The site on YgiN, a bacterial quinol monooxygenase, asks a binder to handle two kinds of surface at once. One is a helical stretch where alanines and glycines, which offer little side chain to grip, lie among a leucine, a methionine and a charged arginine. The other is a strand that presents backbone hydrogen-bonding groups amid branched hydrocarbon and charged side chains. The binder here is a nanobody, and all the structures and binding outcomes that follow come from computation, with none measured.

Target sequence: MVKVGLFVRLEARPGKEADVEAFLRDGLAVVQQELATITWYAIKLGPSTYGIFDTFADDAGRQAHLTGRVAAALMGRADELLSQVPVIEKIDILAAK

Starting nanobody: EVQLLESGGGEVQPGGSLRLSCAASGFTLSDYLMSWYRQAPGKQREWVSTITRDGYTSYAESVKGRFTISRDNAKNTLYLQMSSLRAEDTAVYYCAKFVQIPLSDNRIKLKRAYWGQGTLVTVKP

Predicted starting complex, target first:
Amino acid sequence: MVKVGLFVRLEARPGKEADVEAFLRDGLAVVQQELATITWYAIKLGPSTYGIFDTFADDAGRQAHLTGRVAAALMGRADELLSQVPVIEKIDILAAK
Amino acid sequence: EVQLLESGGGEVQPGGSLRLSCAASGFTLSDYLMSWYRQAPGKQREWVSTITRDGYTSYAESVKGRFTISRDNAKNTLYLQMSSLRAEDTAVYYCAKFVQIPLSDNRIKLKRAYWGQGTLVTVKP
């Protein structure tokens, strides 16, 4: 049962939209190795705006994700790809299906 | 207090090897994302390599296959093994600890909060 989550908005630099999409699509294979990450969605919110929504059973799993492979990959390329520093929202999951 | 101390830099011929060390104190190194960055004269600091909490490693394309990041948890030390060095690798090398910076009760960002003083690597032309 998922109890907590993360949401992060990713604003692509002009001309980097396709690169951000490729980064996000590649992220699925990486996150499959994170046992504590229960669900993970890479999403498009607008022409240059993307996001990640993911869920965990508890804070320990969420912290493992924040120190994990997707976070490392994002931070390694953030300056190149994104026009803004990502702000990560910690979420309490009130209901899930 | 958090401290990071890089060492192991020096002068080397093209094709040579060096091993950089970053001794950490004030925190358990293996609990965090740890990275190497470098800054060449007149250039912006650039990412080189990262090791995750679970030991997964990643590398900038310019160093992939030549550099290896590792750590020794008993010594609380991060390493960068560099081989097949080129003139373009001349830079001051820094290790970095990523931290979660609270912005509000439920908002954070990940940031490089701590840097060592750096260690100079010079690859002769």

Numbering is sequential along each chain and follows no antibody scheme.

At the start, the binder's CDR1 and CDR2 face the target from T67 to A72, and framework residue W47 rests on target G76. CDR3 reaches target Q63, L66 and M75 and runs along the strand, where binder N106 and I108 form main-chain hydrogen bonds with K90 and I88, respectively.

## Design 1: D54Q and L103W

Combining D54Q in CDR2 with L103W in CDR3 is expected to reduce affinity sharply relative to the start. Beforehand, D54 forms a salt bridge with target R69, and L103 lies against target V87. The variant cannot be placed reliably on the target, so its contacts are unknown. Losing the charge pair or crowding the strand with an indole could each be responsible. The start remains the best design so far.

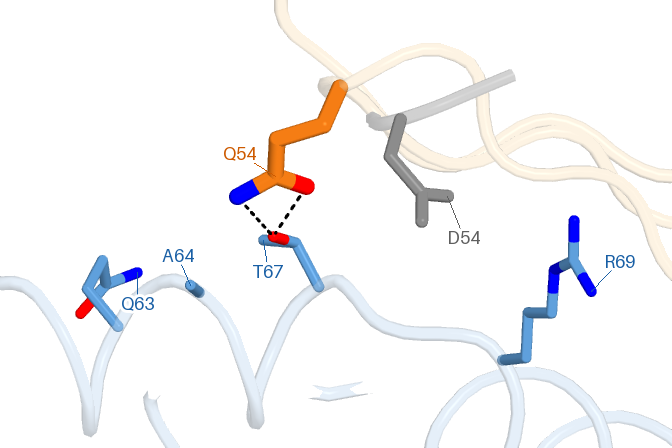
D54Q is shown with the old side chain in gray, the new one in orange and target Q63, A64, T67 and R69 in blue. These views use one predicted model apiece and draw its polar contacts as dashes; some don't hold up in repeat predictions, and the text doesn't count them.

## Design 2: R112W

R112W, in CDR3, is expected to enhance affinity. The arginine only grazes target D79, whereas the tryptophan lies against target M75 and hydrogen-bonds to its backbone. An indole suits methionine, offering a broad face to the polarizable side chain and an NH to the carbonyl. That apparently outweighs the contacts lost elsewhere, between binder L33 and target A71, binder T52 and target G68, and the backbones of binder R53 and target T67. W112 is carried forward.

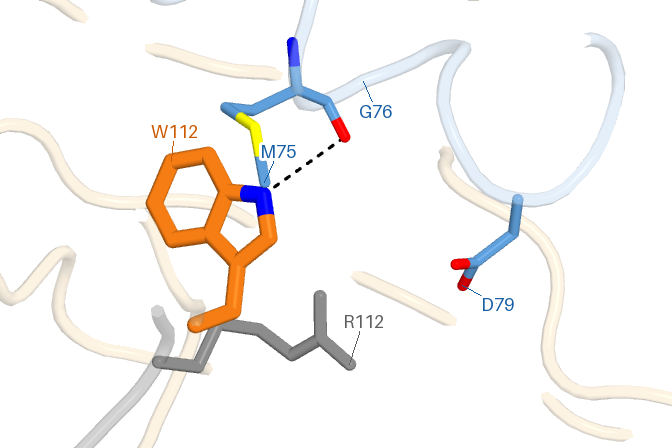
R112W is shown beside target M75, G76 and D79.

## Design 3: L33I and W112Y

With L33I in CDR1 and W112Y in CDR3, affinity is expected to stay about level with the best design so far. I33 touches target T67 and A72 as leucine does, and Y112 still covers target M75 but lacks the backbone hydrogen bond. Aromatic packing may therefore matter more than that bond, although the two substitutions could be offsetting each other. Neither is kept.

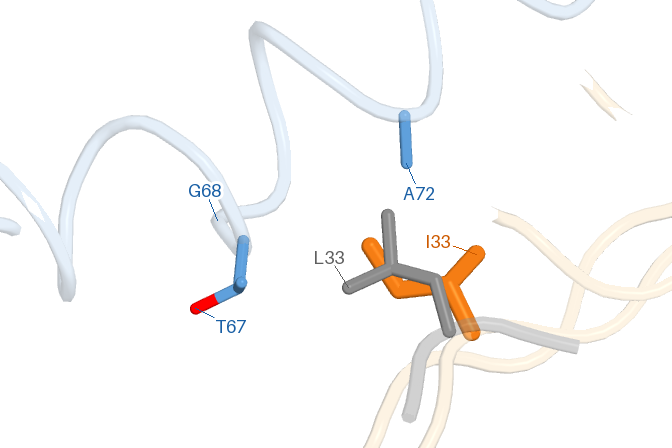
L33I is shown with target T67, G68 and A72.

## Design 4: S58L

The CDR2 substitution S58L is expected to enhance affinity greatly. Serine makes no lasting contact with the target, but leucine reaches A72 and A73 on its helix. Two alanines present a low, nonpolar patch, and the likely explanation is that leucine has the length and hydrocarbon surface to bury their methyl groups. The best design so far now carries L58 and W112.

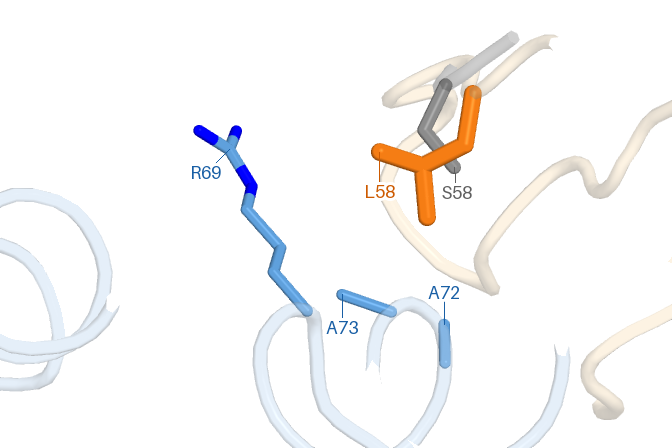
S58L is shown near target R69, A72 and A73.

## Design 5: I108L

Little change in affinity is expected from I108L in CDR3. Both isomers lie against target I88 and keep the main-chain hydrogen bond to it, while the side chain exchanges a contact with target L66 for one with K90. This looks like an even trade around an intact backbone pairing, and I108 stays.

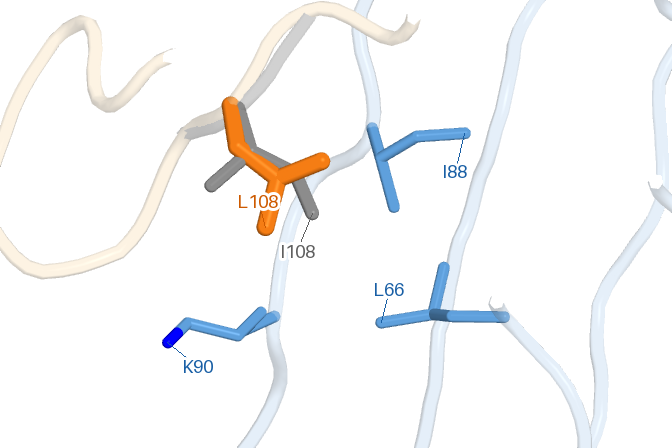
I108L is shown among target L66, I88 and K90.

## Design 6: T50F and R53S

Together, T50F and R53S in CDR2 are expected to reduce affinity by a large margin. T50 only brushes target A72, while F50 covers A72 and A73, and S53 gives up the arginine's hydrogen bond to target T67. Binder L110 gains target L66, but binder L58 loses A72 and W112 loses its packing against M75. The ring may be competing for a patch that L58 already fills, though its effect cannot be separated from that of R53S. Both are dropped.

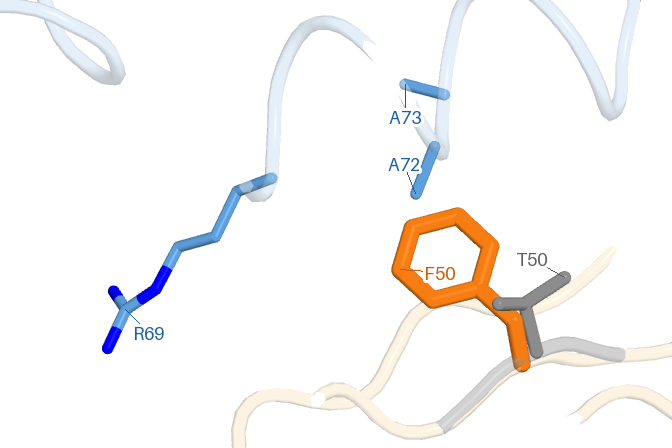
T50F is shown with target R69, A72 and A73.

## Design 7: Y56F

Y56F, in CDR2, is expected to leave affinity essentially unchanged. Either ring rests against target R69, which suggests that the tyrosine hydroxyl adds little to this contact. The best design so far keeps Y56.

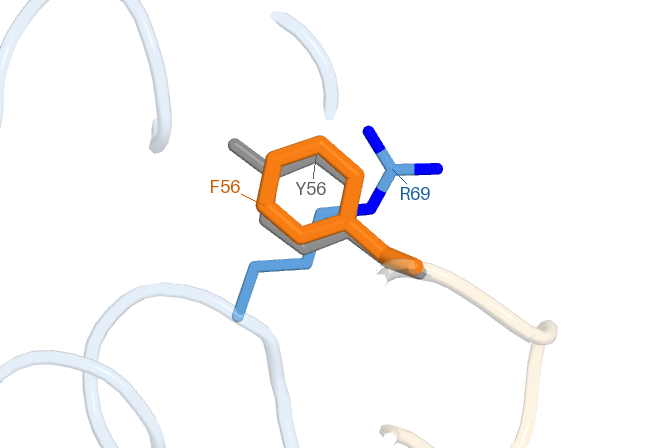
Y56F is shown next to target R69.

## Design 8: F98L and K109I

The CDR3 pair F98L and K109I is expected to enhance affinity. L98 maintains the contact that phenylalanine makes with target M75. K109 touches target V85, whereas I109 spans both V85 and V87, and elsewhere binder L33 regains target A71. A branched hydrocarbon is a plausible match for two valines, but the substitutions arrive together and neither can take the credit alone. Both join L58 and W112 in the best design so far.

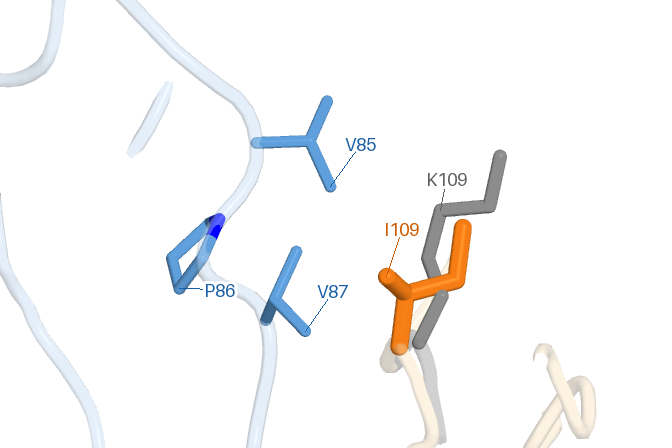
K109I is shown alongside target V85, P86 and V87.

## Design 9: D31S

Affinity is expected to hold roughly steady with D31S in CDR1. Neither side chain engages the target consistently. Binder L33 slips from target A71 and binder Q100 from target L66, apparently at little cost, which is a reason to read small shifts in these contacts cautiously. D31 is retained.

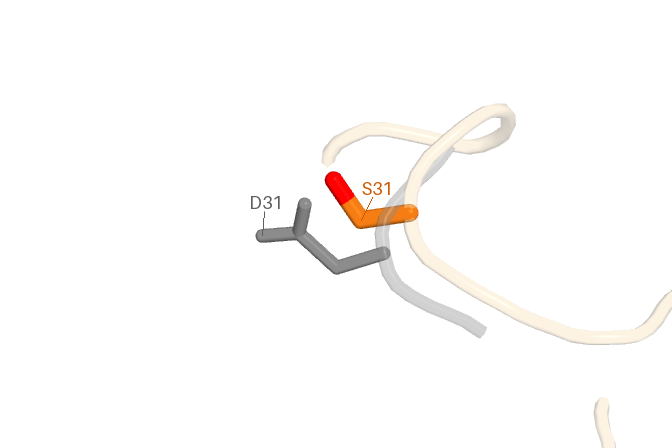
D31S is shown with no target residue near enough to be drawn.

## Design 10: Y56L

Y56L in CDR2 is expected to reduce affinity. Leucine still touches target R69, but binder T52 no longer does, and binder L33 and Q100 lose target A71 and L66, respectively. Since phenylalanine is tolerated here, the likely requirement is a flat aromatic face, which can interact with a guanidinium group in a way that leucine cannot. The tyrosine stays.

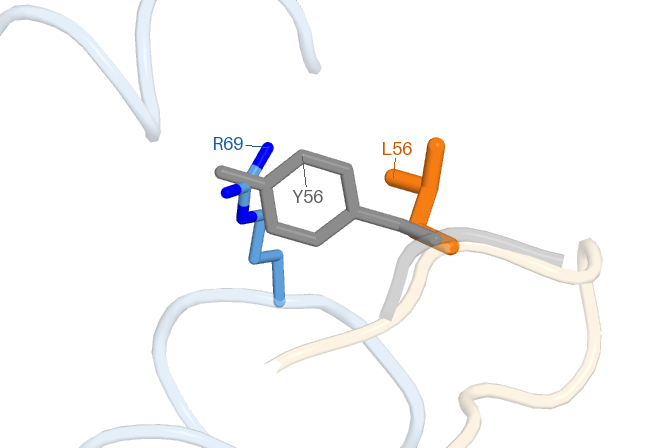
Y56L is shown beside target R69.

## Design 11: L33Y and T52S

Pairing L33Y in CDR1 with T52S in CDR2 is expected to reduce affinity severely. Y33 keeps the leucine's contacts with target T67, A71 and A72, adds G68, and hydrogen-bonds to the backbone of T67 and G68. Binder R53 also settles against T67. However, S52 loses the threonine's contact with target R69, and binder Q100 parts from both Q63 and L66 of the target. One reading is that the larger ring makes its contacts by displacing its neighbours, with the missing threonine methyl a possible further cost. Neither substitution is carried forward.

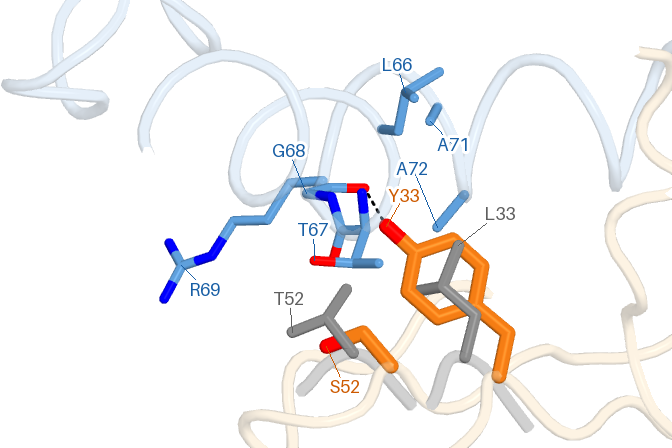
L33Y and T52S are shown with target L66, T67, G68, R69, A71 and A72.

## Design 12: Y56F with L98 and I109 present

Made in the background that includes L98 and I109, Y56F is again expected to have little effect on affinity. Phenylalanine preserves the contact with target R69. Set beside Y56L, this supports the idea that the ring is the useful part of the tyrosine. The best design so far is unchanged.

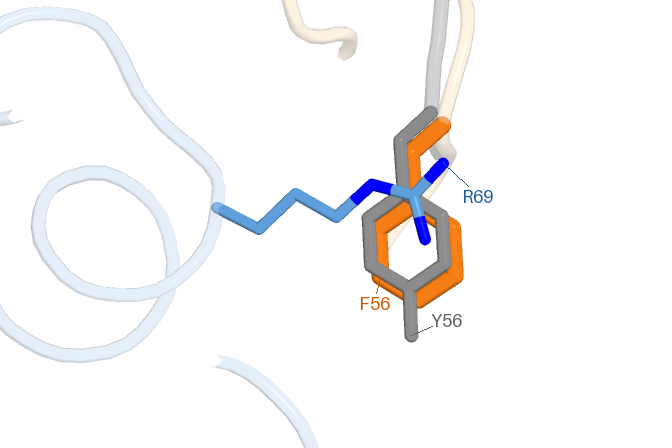
Y56F is shown together with target R69.

## Design 13: N106T

For N106T in CDR3, the expected affinity is about the same as before. Threonine makes the same main-chain hydrogen bond to target K90 as asparagine. Because the bond uses backbone atoms, it probably depends little on which of these side chains is present. N106 remains.

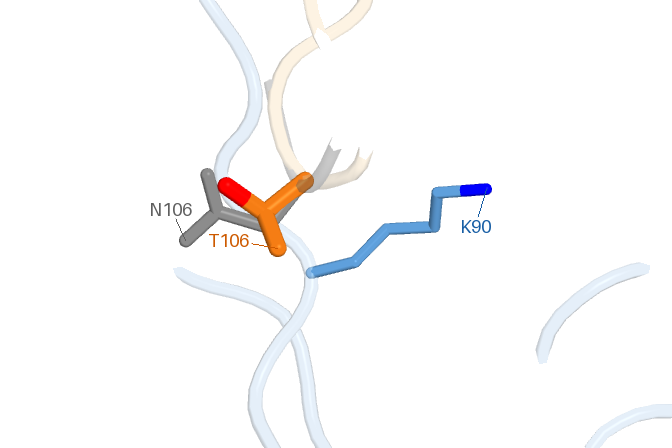
N106T is shown near target K90.

## Design 14: L58P and Q100Y

L58P in CDR2 and Q100Y in CDR3 are jointly expected to reduce affinity. Proline abandons the leucine's contacts with target A72 and A73. Y100 still touches target L66 and adds T67, trading the glutamine's hydrogen bond to Q63 for one to the L66 backbone. Binder N106 gains packing against target K90, while binder T52 and I109 lose target R69 and V87. Uncovering the alanines is a likely cost, given the S58L result, although the tyrosine may contribute too. The pair is set aside.

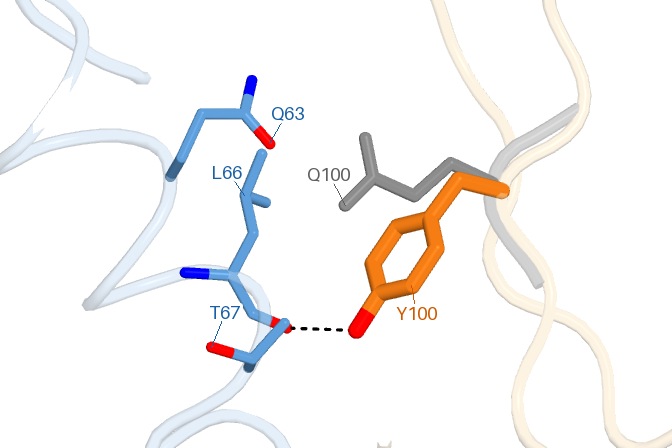
Q100Y is shown with target Q63, L66 and T67.

## Design 15: L33F

On its own, L33F in CDR1 is expected to reduce affinity. Phenylalanine adds target G68 to the leucine's contacts with T67, A71 and A72, and binder R53 gains a hydrogen bond to T67. Meanwhile, binder T52 comes away from target R69 and Q100 from target L66. As in the design containing Y33, a ring here touches more of the target yet seems too bulky to let the neighbouring loops sit well. L33 is kept.

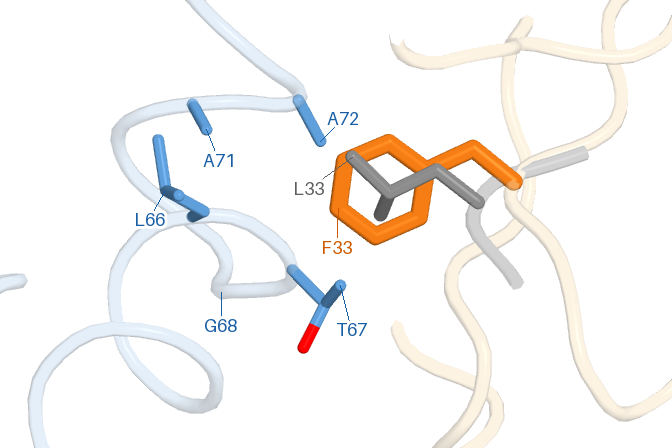
L33F is shown against target L66, T67, G68, A71 and A72.

## Design 16: Y56Q and L98M

Introducing Y56Q in CDR2 along with L98M in CDR3 is expected to reduce affinity. Each position keeps its target partner, R69 and M75 respectively, but the salt bridge from binder D54 to R69 disappears. Binder L33 and Q100 also lose target A71 and L66, while N106 gains packing against target K90. The ring at 56 may help hold the arginine in place for the aspartate, though a cost from M98 cannot be excluded. Neither substitution is adopted.

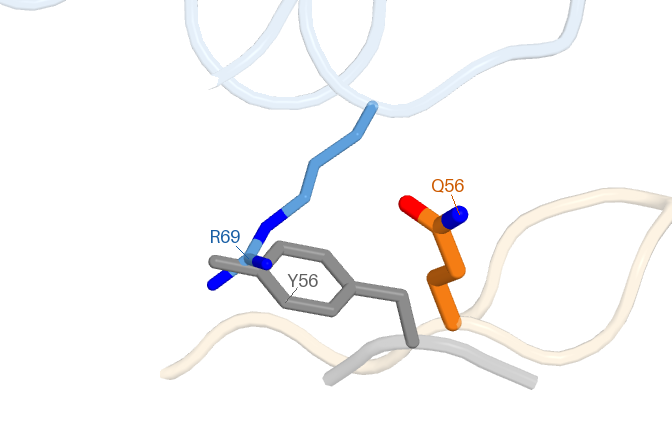
Y56Q is shown next to target R69.

## Design 17: R53Y and L110Y

Two tyrosine substitutions, R53Y in CDR2 and L110Y in CDR3, are expected to reduce affinity. Y53 lies against target T67, which the arginine hardly reaches. Y110 retains the leucine's contacts with target M75 and I88, adds L66 and A71, and hydrogen-bonds to the L66 backbone. Binder N106 gains packing against target K90, but Q100 loses its hydrogen bond to target Q63. These changes, mostly gains, do not readily explain the result, though crowding between helix and strand is possible. R53 and L110 stay.

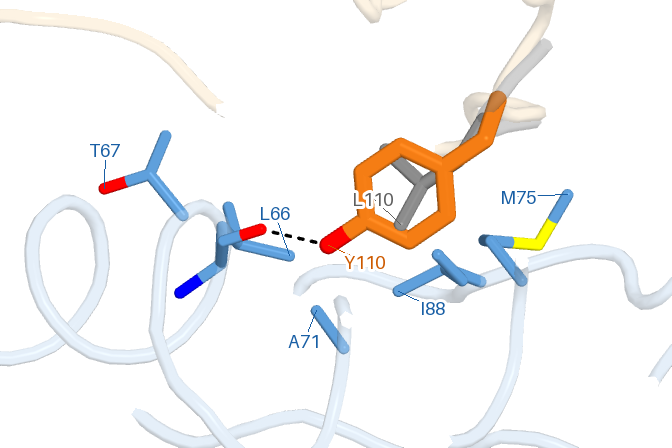
L110Y is shown among target L66, T67, A71, M75 and I88.

## Design 18: R53T

No appreciable shift in affinity is expected from R53T in CDR2. Both side chains only skim target T67, and binder Q100 loses its contact with target L66 without evident penalty. The arginine's length and charge thus seem to contribute little. The substitution is not kept.

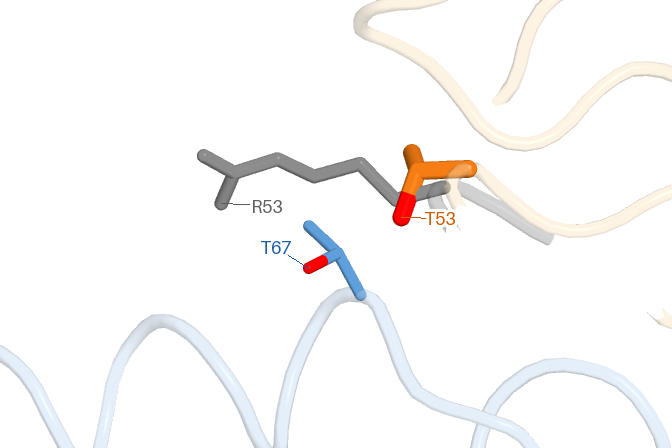
R53T is shown beside target T67.

## The overall best design

Design 8 is the best of the series, carrying S58L, F98L, K109I and R112W. Together these substitutions are expected to enhance affinity greatly over the start, and the interface is predicted with confidence.

Final sequence: EVQLLESGGGEVQPGGSLRLSCAASGFTLSDYLMSWYRQAPGKQREWVSTITRDGYTLYAESVKGRFTISRDNAKNTLYLQMSSLRAEDTAVYYCAKLVQIPLSDNRIILKWAYWGQGTLVTVKP

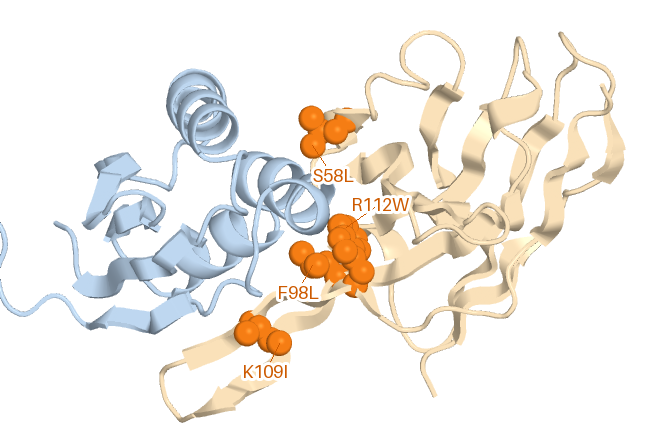
The whole final complex is shown with the target in pale blue, the binder in pale orange and the side chains that differ from the start as orange spheres.

## What this target wants from a binder

Along the helix, the predictions favor nonpolar side chains sized to the surface beneath them. The clearest cases, each tested alone, are leucine at binder position 58 over target A72 and A73, and tryptophan at 112 against target M75, where tyrosine may also serve. Binder L33, L98 and L110 complete this packing, and Q100 supplies a hydrogen bond to target Q63. Around target R69, the favored arrangement is an aromatic ring at binder position 56, accompanied by D54 and T52, although those two are changed only in paired substitutions.

Along the strand, the predictions favor backbone pairing through binder positions 106 and 108, with aliphatic side chains at 103, 108 and 109 covering target V85, V87 and I88. Binder positions 31, 53 and 106 tolerate the small polar replacements tried there singly.

The models argue against a ring at binder position 33 and against removing the ring at 56. With less certainty, because the evidence comes from pairs, they also disfavor neutralizing D54, placing proline at 58, and putting large aromatics at 50, 100, 103 or 110. Extra contacts alone are a poor guide to predicted affinity here: the favored substitutions cover nonpolar surface while leaving the strand pairing and the salt bridge to target R69 intact.